Q: The target is the phosphocarrier protein HPr from Eubacteriales, with this sequence: MKYFDYTIQNPTGLHARPASNLIMTARTWQSEITLEKGEKTANPKSLMSVLALNVNQGDTIRITATGVDEEEAIAGMEEFVKKNL

The starting binder is: SLTVAEGIQIIVNSLAAFEESPEKYDEDKLKEKVVNKLFELVSDKDDRKEIKELISELFDLVKESIKEGDDVDIMMKYMRAHERLKDILESN

Predicted starting complex, target first:
Amino acid sequence: MKYFDYTIQNPTGLHARPASNLIMTARTWQSEITLEKGEKTANPKSLMSVLALNVNQGDTIRITATGVDEEEAIAGMEEFVKKNL
Amino acid sequence: SLTVAEGIQIIVNSLAAFEESPEKYDEDKLKEKVVNKLFELVSDKDDRKEIKELISELFDLVKESIKEGDDVDIMMKYMRAHERLKDILESN
């Protein structure tokens, strides 16, 4: 299991477009990826659950990857959030 | 009073709750509750009709997602409906 925390820089937060792109990016690996804000967890296979986290600028999220390719997954997800969020 | 951002969050929260536990909700009553809340922001008759259609479409997409999972087509249809709803609400 690998994880990182990230504080959202994007003024519009994790809205529908970046949330969809996050989900599509997460699907490129075999590892199970989860997204958390506080006590709330989202399944990256469900756009609704990601949007329901209500992630805004300044919020800190945790992305966790567990699986055979977890190191590649976490590195790719970290690159994605730094470039897009 | 209700803001556009609050209206969007009501839509998302209701869809997420329904997706998580569809058996806990009467779909028609949940749709009606959401629509009536959004009507606090919108009085135009044609816009209200479109809101009803878009909310119904979003619930249909969630039901499809429960069966198949979210694929590219479902996510694209959601984004189109979501953005159109946002545009209507922002236009008052």
């Amino acid at each position: 299991m690998k994880y990182f925390d990230y504080t959202i820089q994007n003024p519009t937060g994790l809205h529908a477009r970046p949330a969809s792109n996050l989900i599509m990016t997460a699907r490129t690996w075999q590892s199970e990826i989860t997204l958390e804000k506080g006590e709330k967890t989202a399944n990256p296979k469900s756009l609704m659950s990601v949007l329901a986290l209500n992630v805004n600028q300044g919020d800190t999220i945790r992305i966790t990857a567990t699986g055979v390719d977890e190191e590649e997954a976490i590195a790719g997800m970290e690159e994605f959030v730094k470039k897009n969020l | 009073s209700l803001t556009v951002a609050e209206g969007i969050q009501i839509i998302v929260n209701s869809l997420a709750a329904f997706e998580e536990s569809p058996e806990k909700y009467d779909e028609d009553k949940l749709k009606e509750k959401v629509v009536n809340k959004l009507f606090e922001l919108v009085s135009d008759k044609d816009d209200r009709k479109e809101i009803k259609e878009l909310i119904s479409e979003l619930f249909d997409l969630v039901k499809e997602s429960i069966k198949e999972g979210d694929d590219v087509d479902i996510m694209m249809k959601y984004m189109r409906a979501h953005e159109r709803l946002k545009d209507i609400l922002e236009s008052n």

A: All structures and binding outcomes here come from computed predictions, not measurements.

Q: What happens with D70F, in a loop of the binder?

A: The design ranks about level with the start, which remains the running best. D70 hydrogen-bonds to the backbone of target L47. Phenylalanine trades that bond for packing against target L47 and M48, while keeping the backbone hydrogen bond to target R27. The gain and loss may cancel.

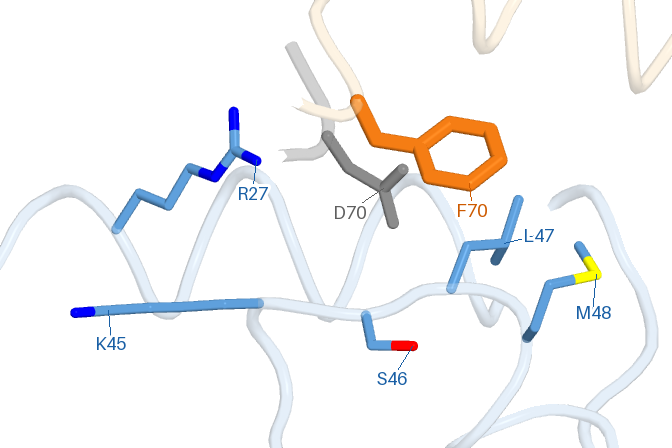
Binder change D70F, with the old side chain in gray, the new one in orange, and target R27, K45, S46, L47 and M48 in blue. Dashes in these pictures mark polar contacts in a single prediction; the text follows the consensus of the predictions, so the two can differ.

Q: What about E19Q, in the binder's first helix?

A: Predicted binding is essentially unchanged, so the start stays. Glutamine keeps the hydrogen bond to target S46 but loses the packing on target M48. The negative charge seems dispensable here.

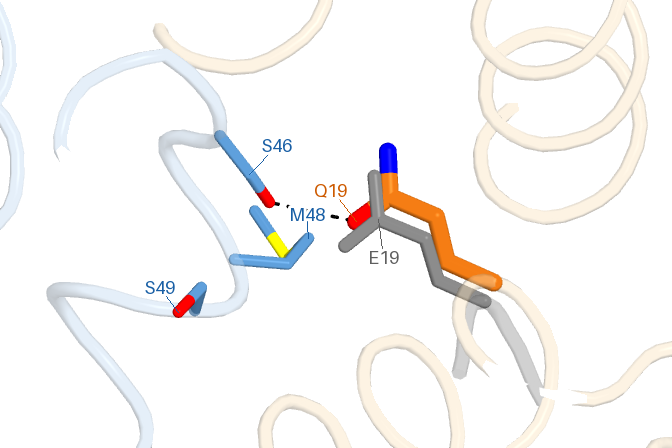
Binder change E19Q beside target S46, M48 and S49.

Q: How do K67D in helix 3 and M75D in helix 4 fare together?

A: They are predicted to weaken binding and are dropped. Binder K67 has no stable target contact, whereas M75 rests against target I23 and M24. The variant cannot be placed reliably on the target. A charge facing that hydrophobic patch is a plausible cause, though the two changes cannot be separated.

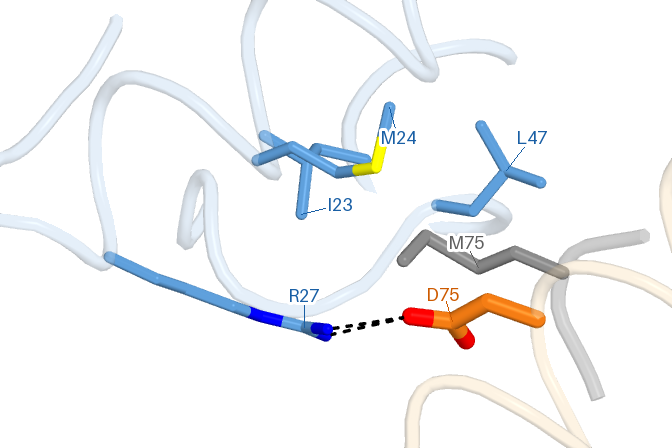
Binder change M75D with target I23, M24, R27 and L47.

Q: And Y78E, in helix 4?

A: It ranks far higher and becomes the running best. Tyrosine packs against target L47, M48 and L51, while glutamate only grazes the first two. Binder H82 now reaches target L51, and binder D70 exchanges its bond to the L47 backbone for packing and a salt bridge with target K45. Removing the bulky ring may let the surrounding interface settle more favorably.

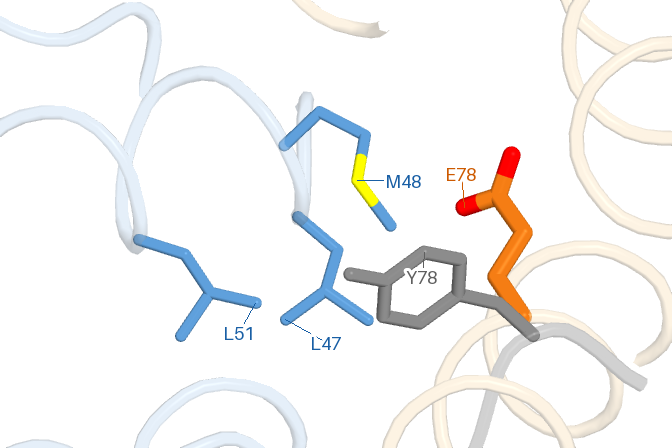
Binder change Y78E beside target L47, M48 and L51.

Q: With E78 in place, what does Q9M in helix 1 do?

A: It is expected to reduce affinity sharply, so Q9 stays. Glutamine lies against target N54, but methionine meets target T25 in a different pose, and binder E83 loses contact with target A16. The polar glutamine may help set the binder's orientation.

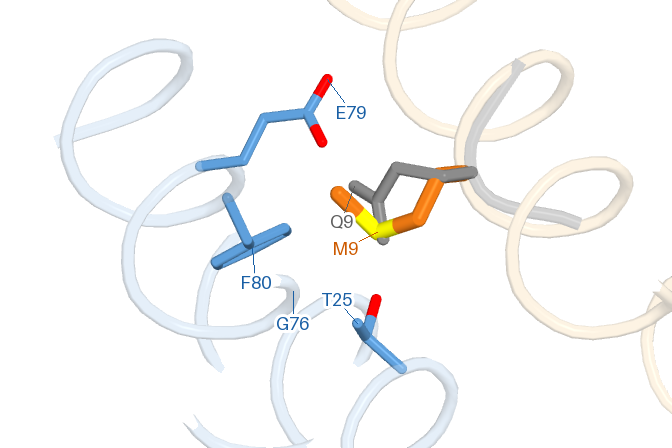
Binder change Q9M, with the old binder laid onto the new pose, near target T25, G76, E79 and F80.

Q: What does D70F do on this background?

A: Here it is predicted to strengthen binding, and it joins E78 in the running best. The salt bridge to target K45 gives way to packing on target I23 and R27, although contacts from binder V12 to target A52 and binder E83 to target A16 disappear. Alongside Y78, the ring lies against target L47 and M48 instead, so its value probably depends on which surface it can reach.

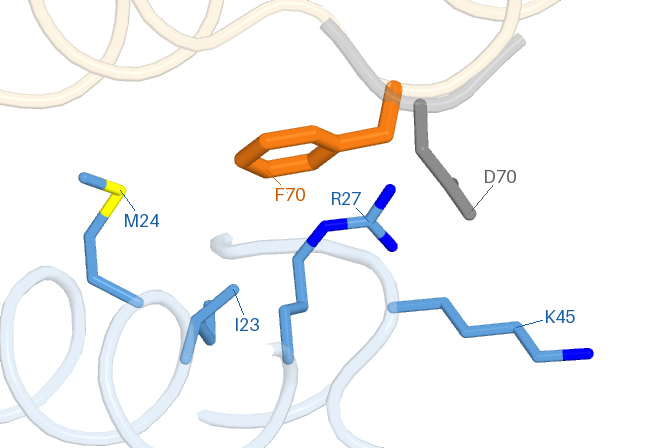
Binder change D70F with target I23, M24, R27 and K45.

Q: What comes of pairing V12P and E19Y in helix 1?

A: The design ranks higher, and both changes enter the running best. Proline keeps valine's contact with target L51 and adds M48, while tyrosine replaces the hydrogen bond to target S46 with packing. Binder Q9 gains a hydrogen bond to the L51 backbone, and binder M79 and H82 reach target S20 and A16, respectively. Proline usually strains a helix and may reshape this one usefully, but neither change can be credited alone.

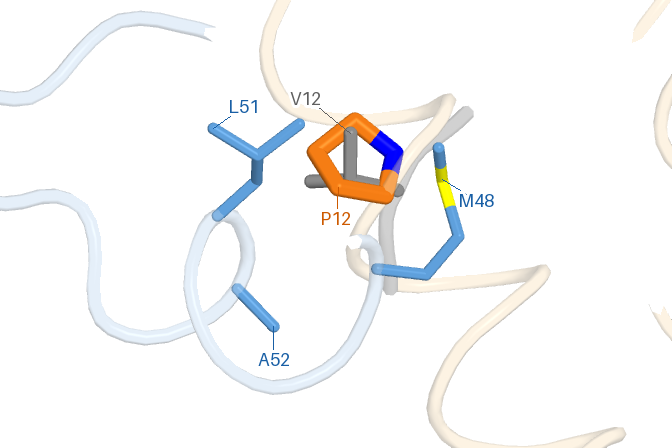
Binder change V12P near target M48, L51 and A52.

Q: How about A5D in helix 1 with M75K in helix 4?

A: The pair ranks far lower and is discarded. Binder position 5 makes no lasting contact either way. M75 nestles among target S20, I23, M24 and L47, whereas lysine leaves that patch to touch target S46 and hydrogen-bond to the K45 backbone. This again suggests that charge suits the patch poorly, although A5D could contribute.

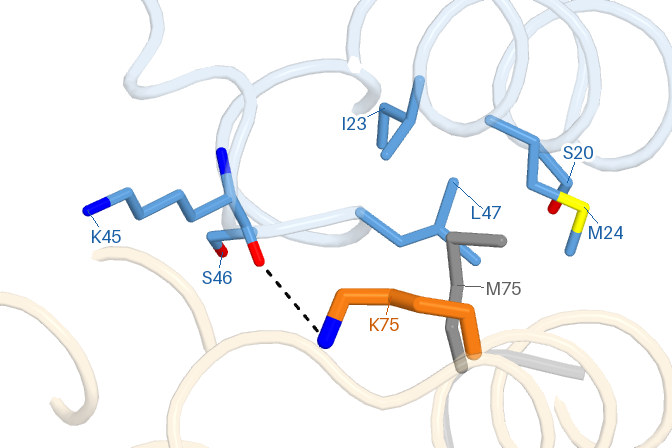
Binder change M75K among target S20, I23, M24, K45, S46 and L47.

Q: What does F70I do in the binder's loop?

A: It is expected to reduce affinity, so F70 stays. In the running best, the ring touches target I23, R27 and K45. Isoleucine misses I23, and binder V72 also loses target M24. A shorter, branched side chain apparently cannot span the same surface.

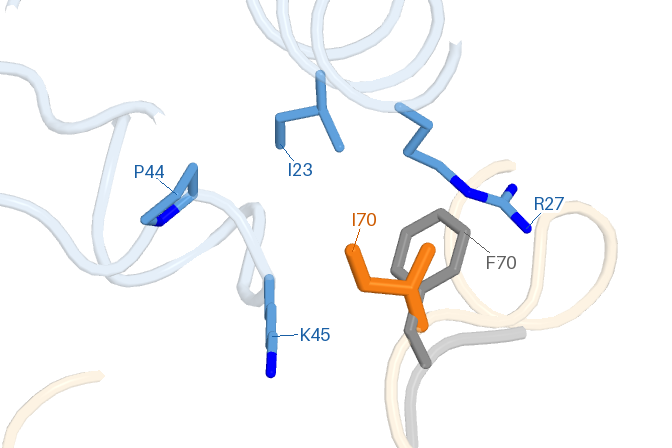
Binder change F70I beside target I23, R27, P44 and K45.

Q: And E83P, in helix 4?

A: Binding is predicted to weaken greatly, and the change is rejected. E83 packs against target R17 and forms a salt bridge with it; with proline, no dependable pose emerges. Proline removes both the charge and a backbone hydrogen-bond donor, so it may cost the salt bridge and distort a helix that carries much of the interface.

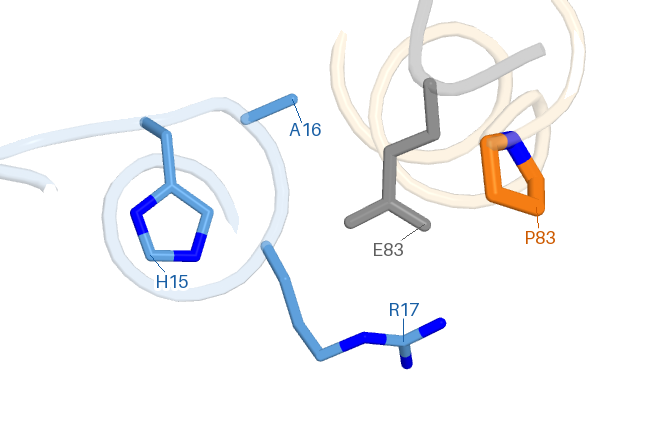
Binder change E83P, with the variant laid onto the earlier design's pose, near target H15, A16 and R17.

Q: How does E78I compare, in the same helix?

A: It ranks lower, leaving E78 in place. Glutamate only brushes target L47 and M48. Isoleucine packs on M48, as binder H82 now does, but binder F70 loses target K45. Together with the tyrosine result, this suggests that hydrophobic packing at position 78 comes at the expense of the fit elsewhere.

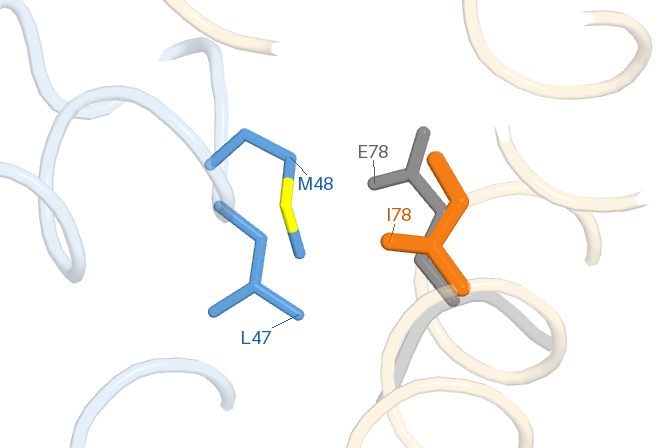
Binder change E78I with target L47 and M48.

Q: What about N13D, in helix 1?

A: Expected affinity hardly moves, and the running best stays. Both side chains only skim target A52, which probably leaves the added charge little to act on.

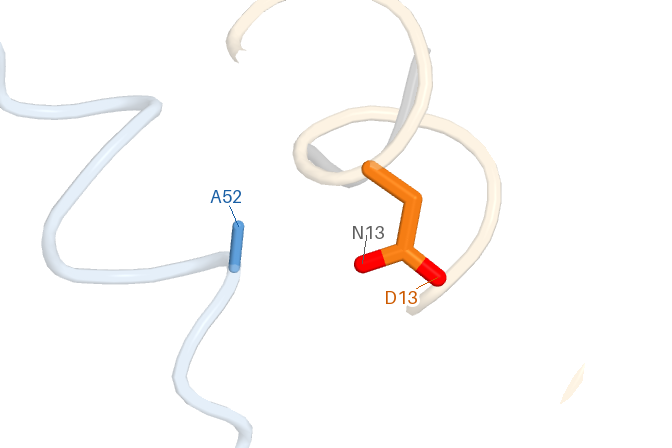
Binder change N13D beside target A52.

Q: What happens with M75V, in helix 4?

A: The design ranks about the same, so M75 is retained. Valine keeps contact with target S20 but gives up I23, M24 and L47. Methionine's full reach thus seems unnecessary, and staying uncharged may matter more than size.

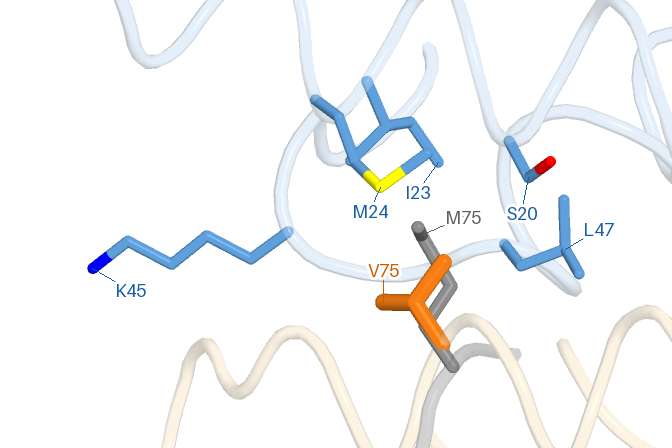
Binder change M75V among target S20, I23, M24, K45 and L47.

Q: And M76T, next door?

A: Predicted binding holds steady, and the change is not adopted. Threonine loses methionine's contact with target M24, but binder F70 picks up that residue and binder P12 reaches target A52, perhaps compensating.

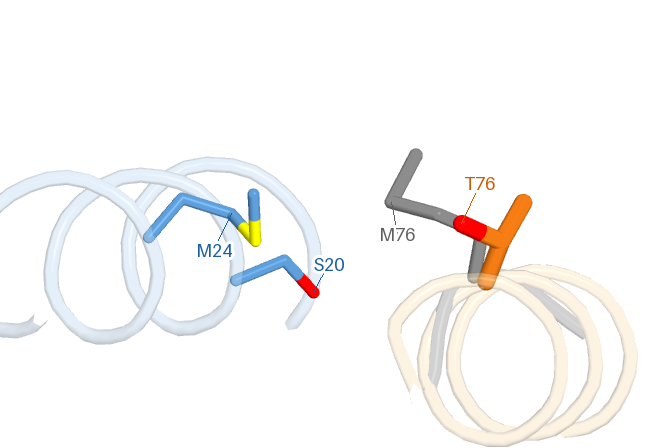
Binder change M76T near target S20 and M24.

Q: How does H82V fare, further along helix 4?

A: It ranks level with the running best, which keeps H82. Valine preserves the contacts with target A16 and L51 and adds M48, while binder P12 loses M48. The packing appears to be redistributed with little net effect.

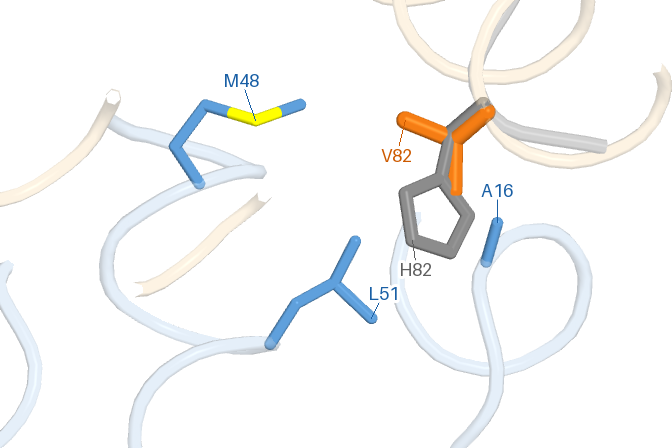
Binder change H82V with target A16, M48 and L51.

Q: What does the loop change F70M do?

A: It is predicted to weaken binding and is set aside. Like isoleucine, methionine holds target R27 and K45 but loses I23. Hydrophobicity alone seems insufficient, and the broad, flat ring may be what bridges all three.

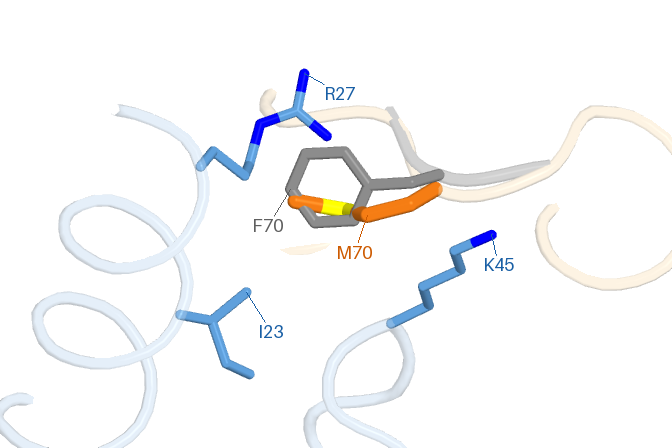
Binder change F70M beside target I23, R27 and K45.

Q: What about F70Y together with M79L in helix 4?

A: That design ranks lower, so neither change is kept. Tyrosine leaves target I23 and R27, lying against K45 and S46 and hydrogen-bonding to the L47 backbone. Leucine retains target A16, R17 and L47 but loses S20. Binder E78 and H82 gain packing on target M48, while binder V72 loses target M24 and E83 loses its salt bridge. The hydroxyl may draw the ring away from I23, but M79L could share the blame.

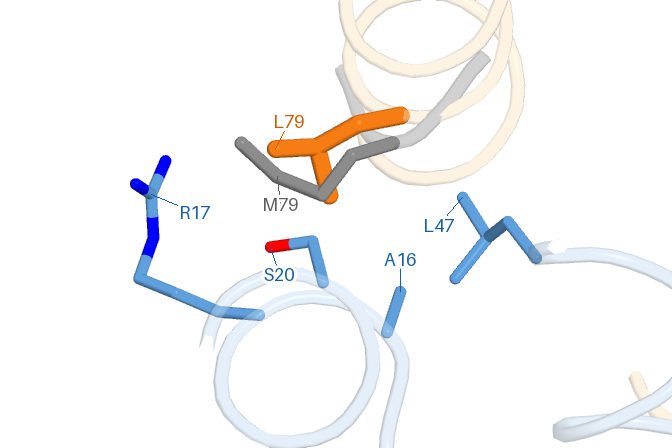
Binder change M79L among target A16, R17, S20 and L47.

Q: And V62Y, in helix 3?

A: It is expected to reduce affinity, so V62 stays. Valine scarcely reaches target M48, whereas tyrosine packs against it and hydrogen-bonds to target S49. However, the binder's own A16 loses its contact with M48. The large ring may displace helix 1 from a better fit.

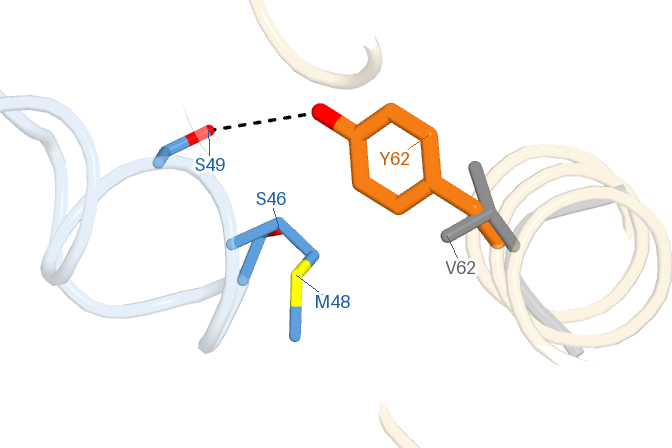
Binder change V62Y near target S46, M48 and S49.

Q: How does Y19F compare, in helix 1?

A: Predicted affinity is about the same, and Y19 remains. Both rings rest on target S46, so the hydroxyl appears to add little.

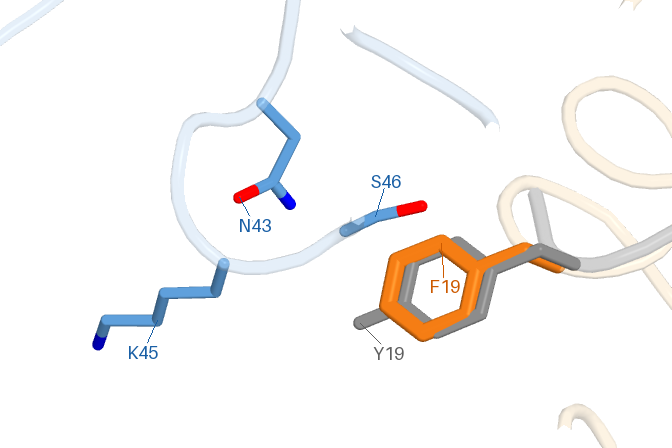
Binder change Y19F with target N43, K45 and S46.

Q: Which design is best overall?

A: The one carrying V12P, E19Y, D70F and Y78E, which ranks far higher than the start and has a confidently predicted interface. Its sequence is: SLTVAEGIQIIPNSLAAFYESPEKYDEDKLKEKVVNKLFELVSDKDDRKEIKELISELFDLVKESIKEGFDVDIMMKEMRAHERLKDILESN

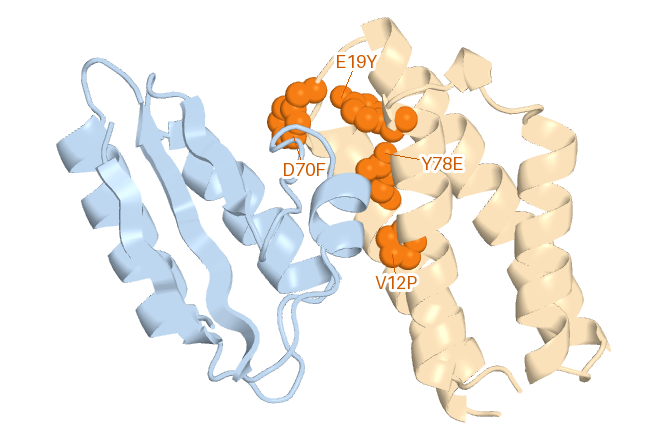
The whole final complex, with the target in pale blue, the binder in pale orange and the side chains that differ from the start as orange spheres.

Q: What does this target want from a binder?

A: The predictions favor a largely hydrophobic face with a few polar contacts. On binder helix 4, V72, M75, M76 and M79 cover target A16, R17, S20, I23, M24 and L47. Binder H82 touches target A16 and L51, and E83 pairs with target R17. Valine at 75 or 82 and threonine at 76 are each tolerated. At binder position 78, a glutamate with little contact is favored over tyrosine or isoleucine. With it in place, loop position 70 does best as phenylalanine, reaching target I23.

On binder helix 1, the predictions favor glutamine at 9, against target N54 and the L51 backbone, while binder P12, L15 and A16 surround target M48. Proline at 12 is supported only in combination with an aromatic residue at 19, where tyrosine and phenylalanine serve about equally.

They disfavor methionine at binder position 9, tyrosine at 62 and proline at 83. Charge at 75 also looks unfavorable, though that evidence comes only from paired changes.